Substitutions in a minibinder against a Flavobacteriaceae lipocalin

The target was a lipocalin family protein from Flavobacteriaceae, or possibly one domain of it. The site lay mostly on its β-strands and neighboring loops, a surface rich in charged and aromatic side chains.

Target sequence: MKKLTSFISKIASTLHIDLSDQEYSNSPLIGKWQAVSYTEKTYENGKLNDGDHFSYNEGRTFYIIFKKNGTFVQGERTENDVAEKISRKGTYSVENDKITLTYSGAPEGENTVILTFTITDDELTTHNDYERKDVDDVYRHISKRVFVKN

Starting binder, 92 residues: VDIKEVLSDPKKFRKYFENSRFLELSADDFEILLYRIHKIEKITGNPELKRLYKKLKRAFYSDYPFPNDETKRILKEARKFLEKNFFPYLLR

This is the structural model for those sequences.
């Protein structure tokens, strides 16, 4: 199965829905969010296949900035970098408990990510849950990223 | 696919990996290749492949949803390792 993102991009494009003014003016998402942890599990044909967990700290950083004008940037620092740098940018929209990210400069049909999110005071949690098929094998990816507001 | 058959036959091994084009990998193709590398790592138990797999997985999901040049470079390293060490007893 393809990522859910290509299907939802097709629907949104067909409907031409403009949500920008309403959602952005009232969104608690606006601001800079610094990642503090990442957790993932993958399943192969329904059985646990792999897992990982790490904290963002001295060796690796990740952040997202959501802006009032409906754009976002994300940036990172990897182990060998001395400073953070912007790595990706695009536009976003919010509907219910989902953030749709549309990445600039990415191939059509592969430029959209949909994350389920929860937000409290100064903590944002995003979830990704999707399936992918490789011939006869079905893989499910479930991941969570926790952010704190700067 | 029977991964033991893939590992025992160079033609099946090449076919299993050649459908994943390095230069224009989509996120979908990259993630499939990551799962395939993991299968081989589990069967062989090779510690260097385990290190490369973990490094690649973390790089890919840090760059989600699009592999950057670093992620592609790590993938090229992992594939080169597999091609060099794939079935050493078959090469003798």

The binder faced the site mainly with helices 3 and 4 and the loop that follows them. Each round made substitutions in the template, the best design so far, and was compared with it. Every structure and every effect on binding described here was computed, not measured.

Round 1. R36K/Y61R changed binder Arg36, which formed a salt bridge with target Asp134, and Tyr61, which lay against target Glu40 and His141. The mutant was predicted to bind less avidly than the template. Lys36 kept the bridge. Arg61 paired with Glu40 and Asp52 but approached the target's positive Arg60, and the pose shifted. Binder Lys57 and Arg58 lost bridges to those same acids, suggesting competition for them.

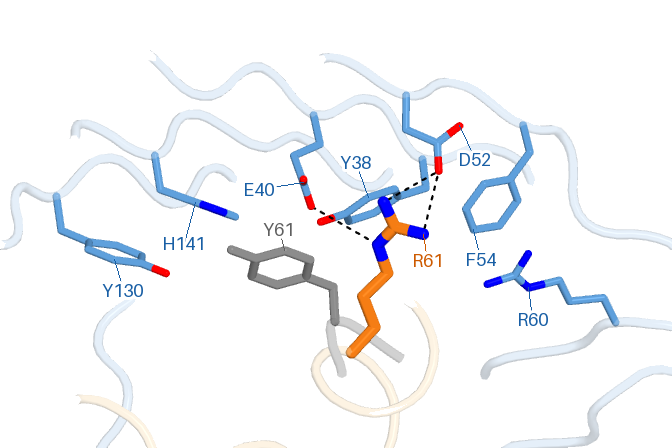
Y61R near target Glu40, Asp52, Arg60 and His141, with the old side chain gray, the new one orange and target residues blue. Each close-up shows one of several predicted models, with close polar atoms joined by dashes; a bond that most other predictions lack is treated as absent in the text.

Round 2. D28R/I32F replaced binder Asp28, paired with target Arg132 but close to the like-charged Glu110, and Ile32, which touched Arg132 and Asp134. The pair was predicted to do little to binding. Arg28 bridged to Glu110 but now faced Arg132, apparently trading one repulsion for another, while Phe32 added contact with target Lys133. The template stayed.

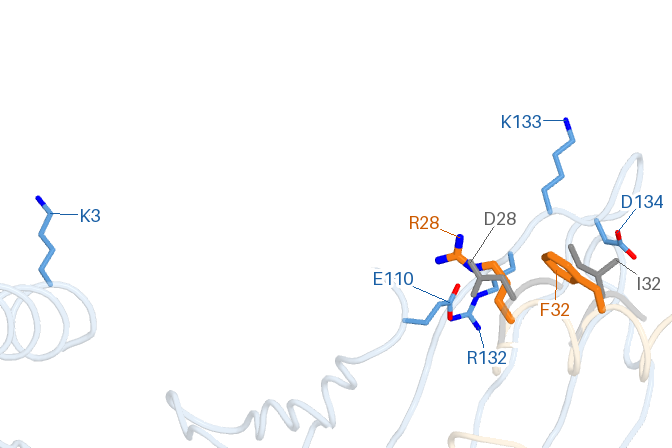
D28R/I32F beside target Glu110, Arg132, Lys133 and Asp134.

Round 3. Y35E/P65W altered binder Tyr35, which rested on target Thr42 and Tyr139, and Pro65, which touched target Tyr103. Predicted binding went down. Glu35 reached Asn49 and Arg132 but left Thr42, and binder Asp28 lost its bridge to Arg132. Trp65 spread across the target from Arg88 to Val113. The broader contact brought no net gain, though either substitution could have been responsible.

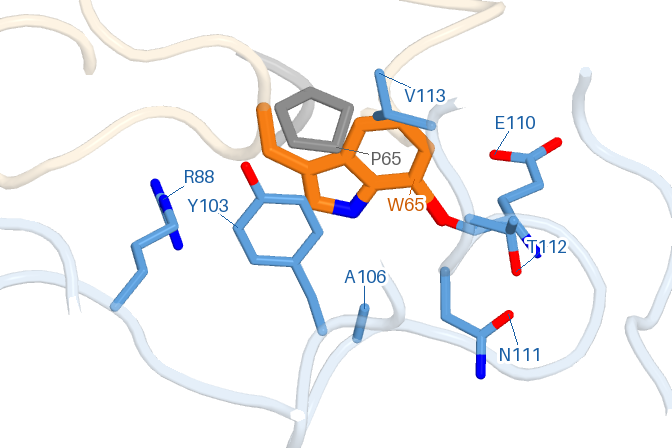
P65W among target Arg88, Tyr103, Glu110 and Val113.

Round 4. Y61I/F66D replaced binder Tyr61, beside target Glu40 and His141, and Phe66, which nestled among target Arg88, Tyr103, Ala106, Glu110 and Asn111. All told, the variant was expected to bind far more weakly. It could not be placed reliably on the target. Losing both rings, and putting an acid near Glu110, plausibly removed too much support.

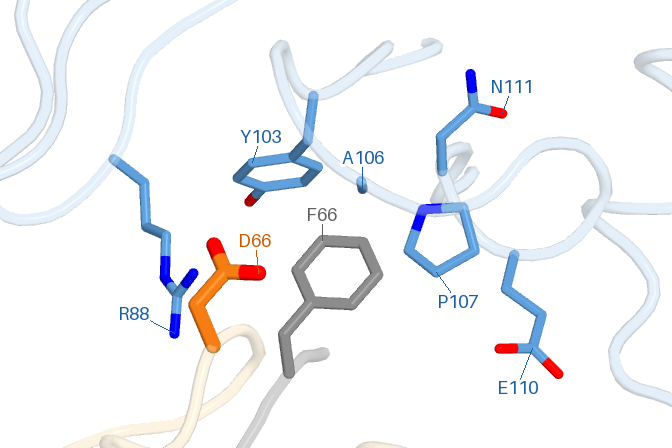
F66D, with the variant overlaid on the template's pose, near target Arg88, Tyr103 and Glu110.

Round 5. D28Y/K54L changed binder Asp28, between target Arg132 and Glu110, and Lys54, which only grazed target Asp52. This mutant was predicted to bind more avidly and became the template. Tyr28 lay against Arg132 and hydrogen-bonded to the backbone of target Lys133. Leu54 remained marginal, while binder Lys57 gained a bridge to Asp52. A neutral ring may suit a spot flanked by opposite charges, but neither substitution was tested alone.

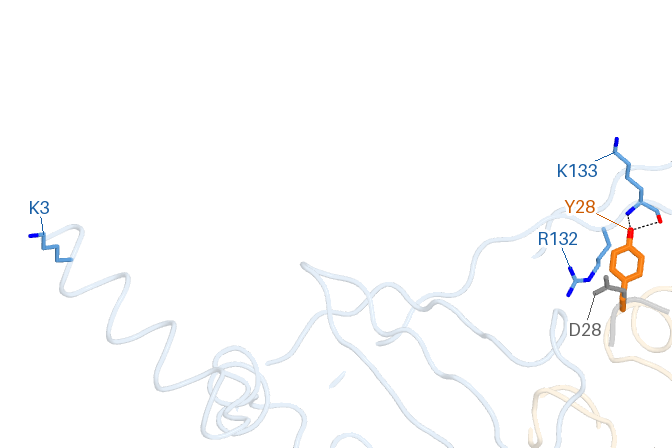
D28Y beside target Arg132 and Lys133.

Round 6. Y61R alone replaced a binder tyrosine that now touched target Tyr38, Glu40 and His141 and hydrogen-bonded through its backbone to Arg145. The prediction was reduced binding. As in round 1, Arg61 paired with Glu40 and Asp52 close to target Arg60, while binder Lys57 and Arg58 lost bridges. The added charge probably displaced useful partners, and the contact with His141 went too.

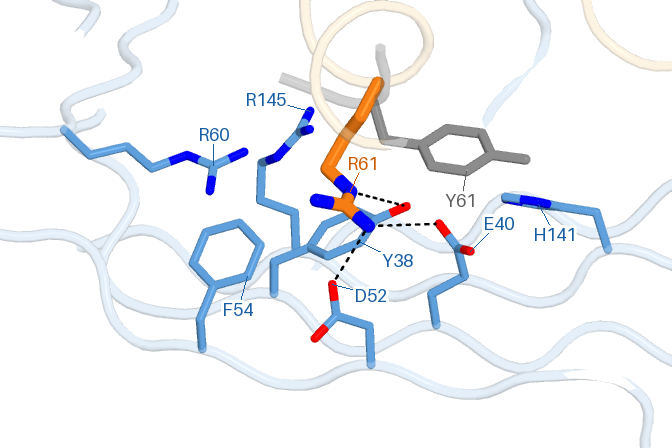
Y61R among target Tyr38, Glu40, Asp52, Arg60 and His141.

Round 7. E31D shortened binder Glu31, which hydrogen-bonded to target Tyr130 and bridged to Arg132. The modelled effect on binding was downward. Asp31 kept both bonds, but the pose shifted, and binder Lys57 and Arg58 lost their bridges to target Glu40 and Asp52. The shorter acid may have reached its partners only at the expense of helix 4.

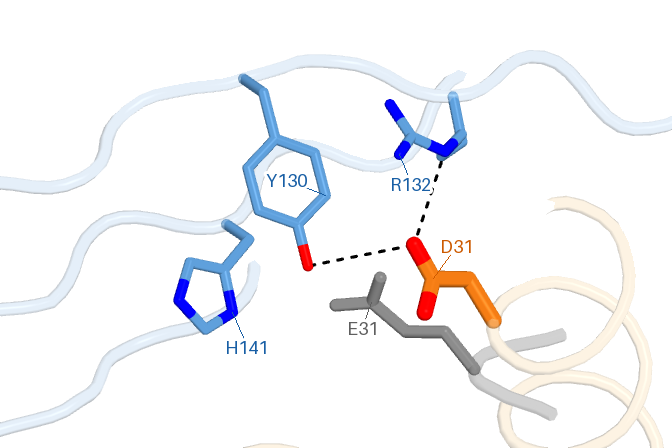
E31D beside target Tyr130 and Arg132.

Round 8. P67I replaced a binder loop proline that just brushed target Arg88. The variant was predicted to bind more strongly and became the template, carrying D28Y/K54L with it. Ile67 made no lasting contact. Elsewhere, binder Tyr28 gained a backbone hydrogen bond to target Glu110 and binder Ser62 bonded to Glu76, while other contacts were lost. Removing proline may have let the loop resettle, but the contacts gave no clear explanation.

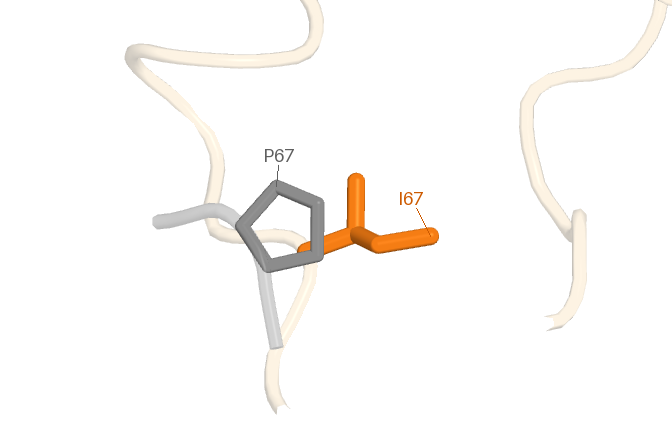
P67I, with no target residue near enough to draw.

Round 9. S62A removed the hydroxyl of binder Ser62, a residue hydrogen-bonded to target Glu76 and, through backbone, to Arg145. The mutant was expected to bind much as the template did and was not kept. Ala62 touched its neighbors only lightly, so those bonds seemed dispensable.

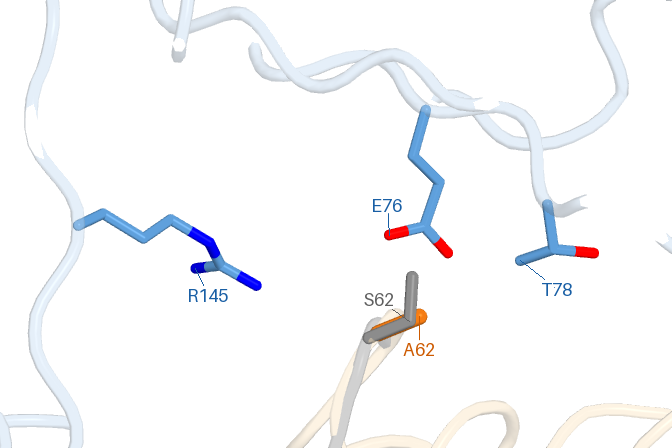
S62A near target Glu76, Thr78 and Arg145.

Round 10. E31V/K55R changed binder Glu31, the partner of target Tyr130 and Arg132, and Lys55, which skimmed target Asn80. The predicted result was greatly reduced binding. Val31 still touched Tyr130 and Arg132 but could form neither the hydrogen bond nor the salt bridge, and Arg55 found no steady partner. Given round 7, losing the glutamate was the likelier cause, although it was not isolated here.

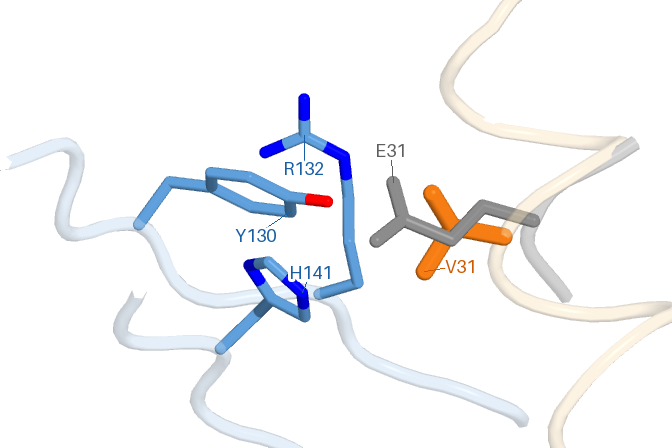
E31V beside target Tyr130 and Arg132.

Round 11. Y61H put a smaller ring in place of binder Tyr61, which lay against target Glu40 and His141. Predicted binding fell. His61 kept only the His141 contact, and binder Tyr64 came away from target Tyr130. Together with the arginine result, this suggested a need for a large, neutral ring spanning both partners.

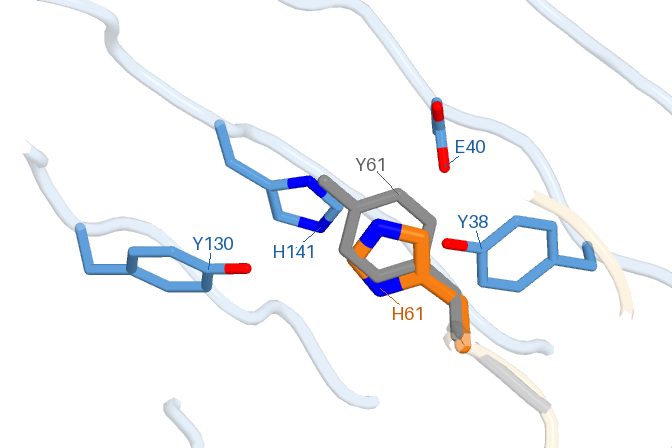
Y61H near target Glu40, Tyr130 and His141.

Round 12. Y53R replaced binder Tyr53, which both leaned on target Asp50 and hydrogen-bonded to it. The variant was computed to bind more weakly. Arg53 formed a salt bridge with Asp50 but lost the close fit. Binder Lys57 already paired with that acid, so more positive charge may have offered less than the ring did.

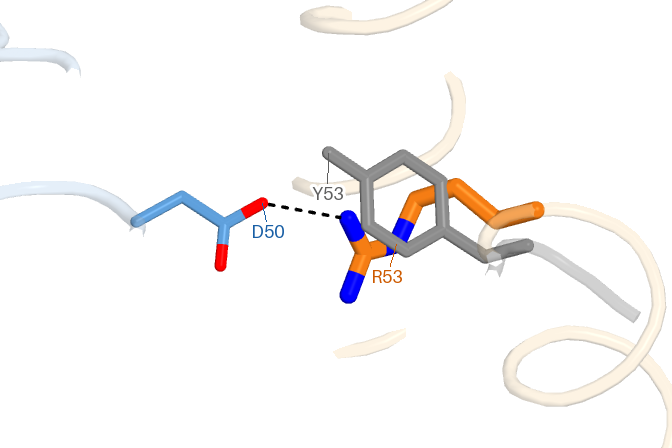
Y53R beside target Asp50.

Round 13. E70R reversed the charge of binder Glu70 in helix 5, which hydrogen-bonded to target Thr78 and Asn80. The mutant was predicted to bind about as avidly as the template, which stayed. Arg70 bridged to target Glu76 instead, apparently an even exchange.

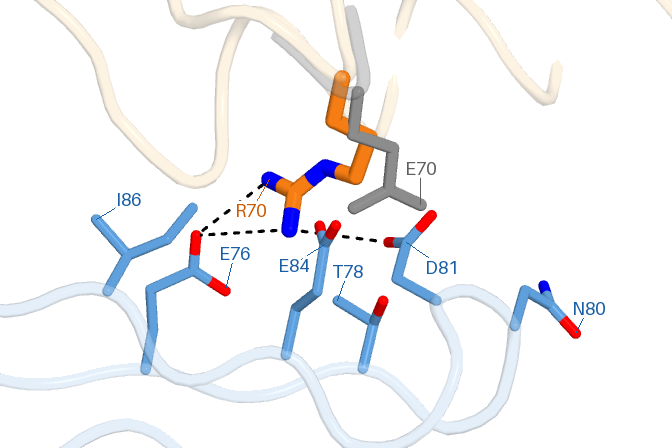
E70R near target Glu76, Thr78 and Asn80.

Round 14. H38A/F66G trimmed binder His38, which touched target Asn49 and Asp50, and Phe66, which lay against target Arg88, Tyr103, Gly105 and Ala106. The pair was expected to reduce binding. Ala38 had no persistent contact, Gly66 hardly reached Arg88, and backbone bonds from binder Ala27 and Tyr28 to target Glu110 disappeared. Lost packing was the probable cause, though the share of each substitution was unknown.

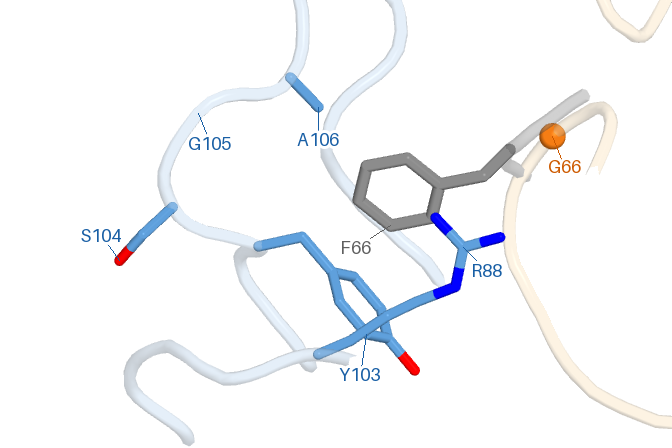
F66G near target Arg88, Tyr103, Gly105 and Ala106.

Round 15. K39R exchanged binder Lys39, which bridged to target Glu44 and Asp137 and hydrogen-bonded to Tyr139. Predicted binding held about level, and the template was retained. Arg39 kept the bridges without the Tyr139 bond, suggesting that either positive side chain could serve these acids.

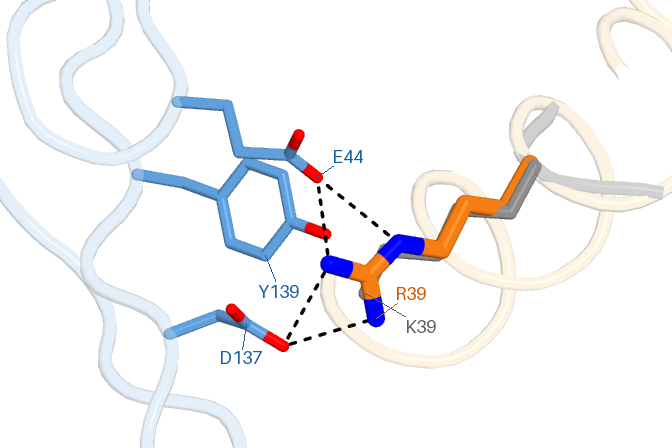
K39R among target Glu44, Asp137 and Tyr139.

Round 16. D63W replaced binder Asp63, which paired with target Arg88 but sat near the like-charged Glu76. All told, the variant was predicted to bind no differently and was not adopted. Trp63 lay against Glu76, Ser87 and Arg88. New packing and relief from repulsion may have offset the lost bridge.

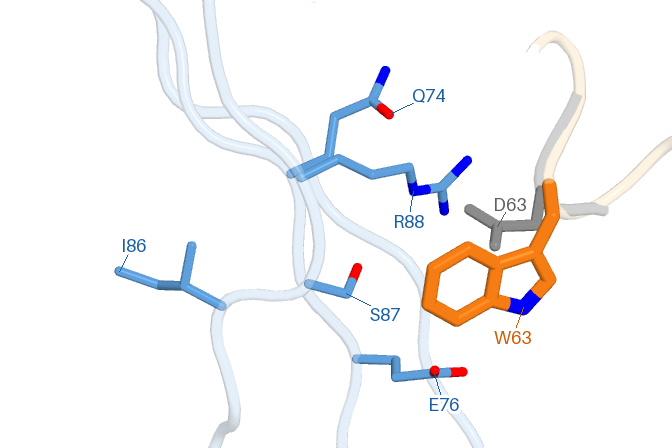
D63W against target Glu76, Ser87 and Arg88.

Round 17. D63G removed that same binder side chain from between target Glu76 and Arg88. The mutant was expected to bind less avidly. Gly63 made only a backbone hydrogen bond to target Arg145, and binder Ser62 lost its bond to Glu76. Unlike tryptophan, glycine offered no packing in place of the bridge, and it may also have loosened the end of helix 4.

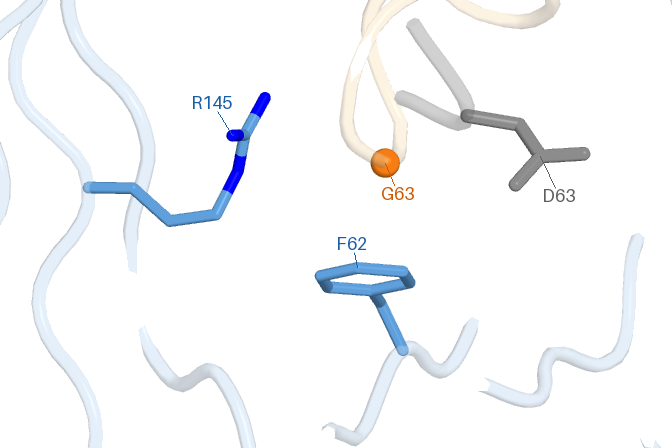
D63G, with the template overlaid on the new pose, near target Phe62 and Arg145.

Round 18. K57A shortened binder Lys57, which bridged to target Glu40 and Asp50 and lay along Glu40 and Asp52. The prediction was a large loss of binding, and no dependable bound arrangement emerged. The lysine probably anchored helix 4 in this acidic cluster, which alanine could neither reach nor neutralize.

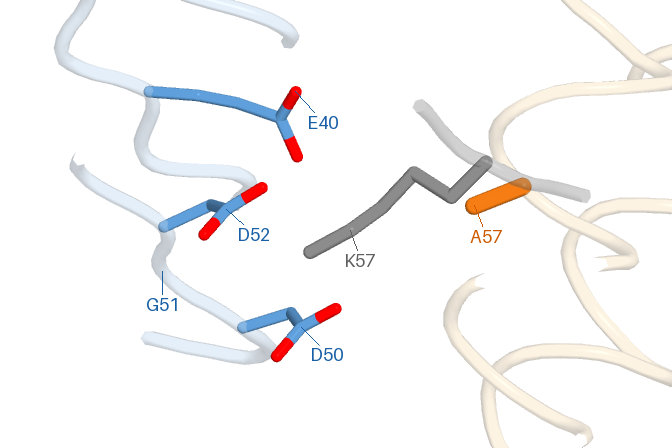
K57A, with the variant overlaid on the template's pose, near target Glu40, Asp50 and Asp52.

The best design came from round 8 and carried D28Y/K54L/P67I. It was predicted to bind more strongly than the starting design, through a confidently modelled interface.

Final sequence: VDIKEVLSDPKKFRKYFENSRFLELSAYDFEILLYRIHKIEKITGNPELKRLYLKLKRAFYSDYPFINDETKRILKEARKFLEKNFFPYLLR

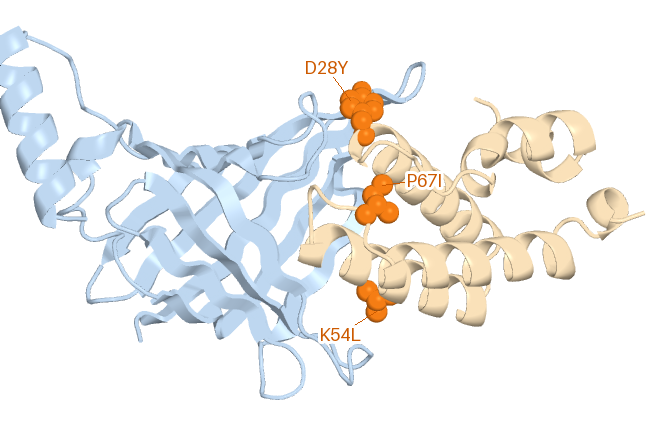
The final complex, with the target pale blue, the binder pale orange and the side chains that differ from the start as orange spheres.

For this target, the predictions favored a binder with lysine at 57, facing the target's Glu40, Asp50 and Asp52, and a full-length glutamate at 31, facing Tyr130 and Arg132. They favored tyrosine at 53 against Asp50 and at 61 across Glu40 and His141. Tyr28 and Leu54 were favored as a pair, and isoleucine was preferred to proline at 67 despite making no steady contact. Binder Tyr35, His38, Pro65 and Phe66 appeared worth keeping for their packing, though each was changed only alongside another residue.

There was room for lysine or arginine at binder position 39, serine or alanine at 62, aspartate or tryptophan at 63, and glutamate or arginine at 70. The predictions argued against shortening the side chains at 31 and 57, shrinking the ring at 61, or placing glycine at 63. They also disfavored trading the tyrosines at 53 and 61 for arginine, even though acidic target residues lay within reach.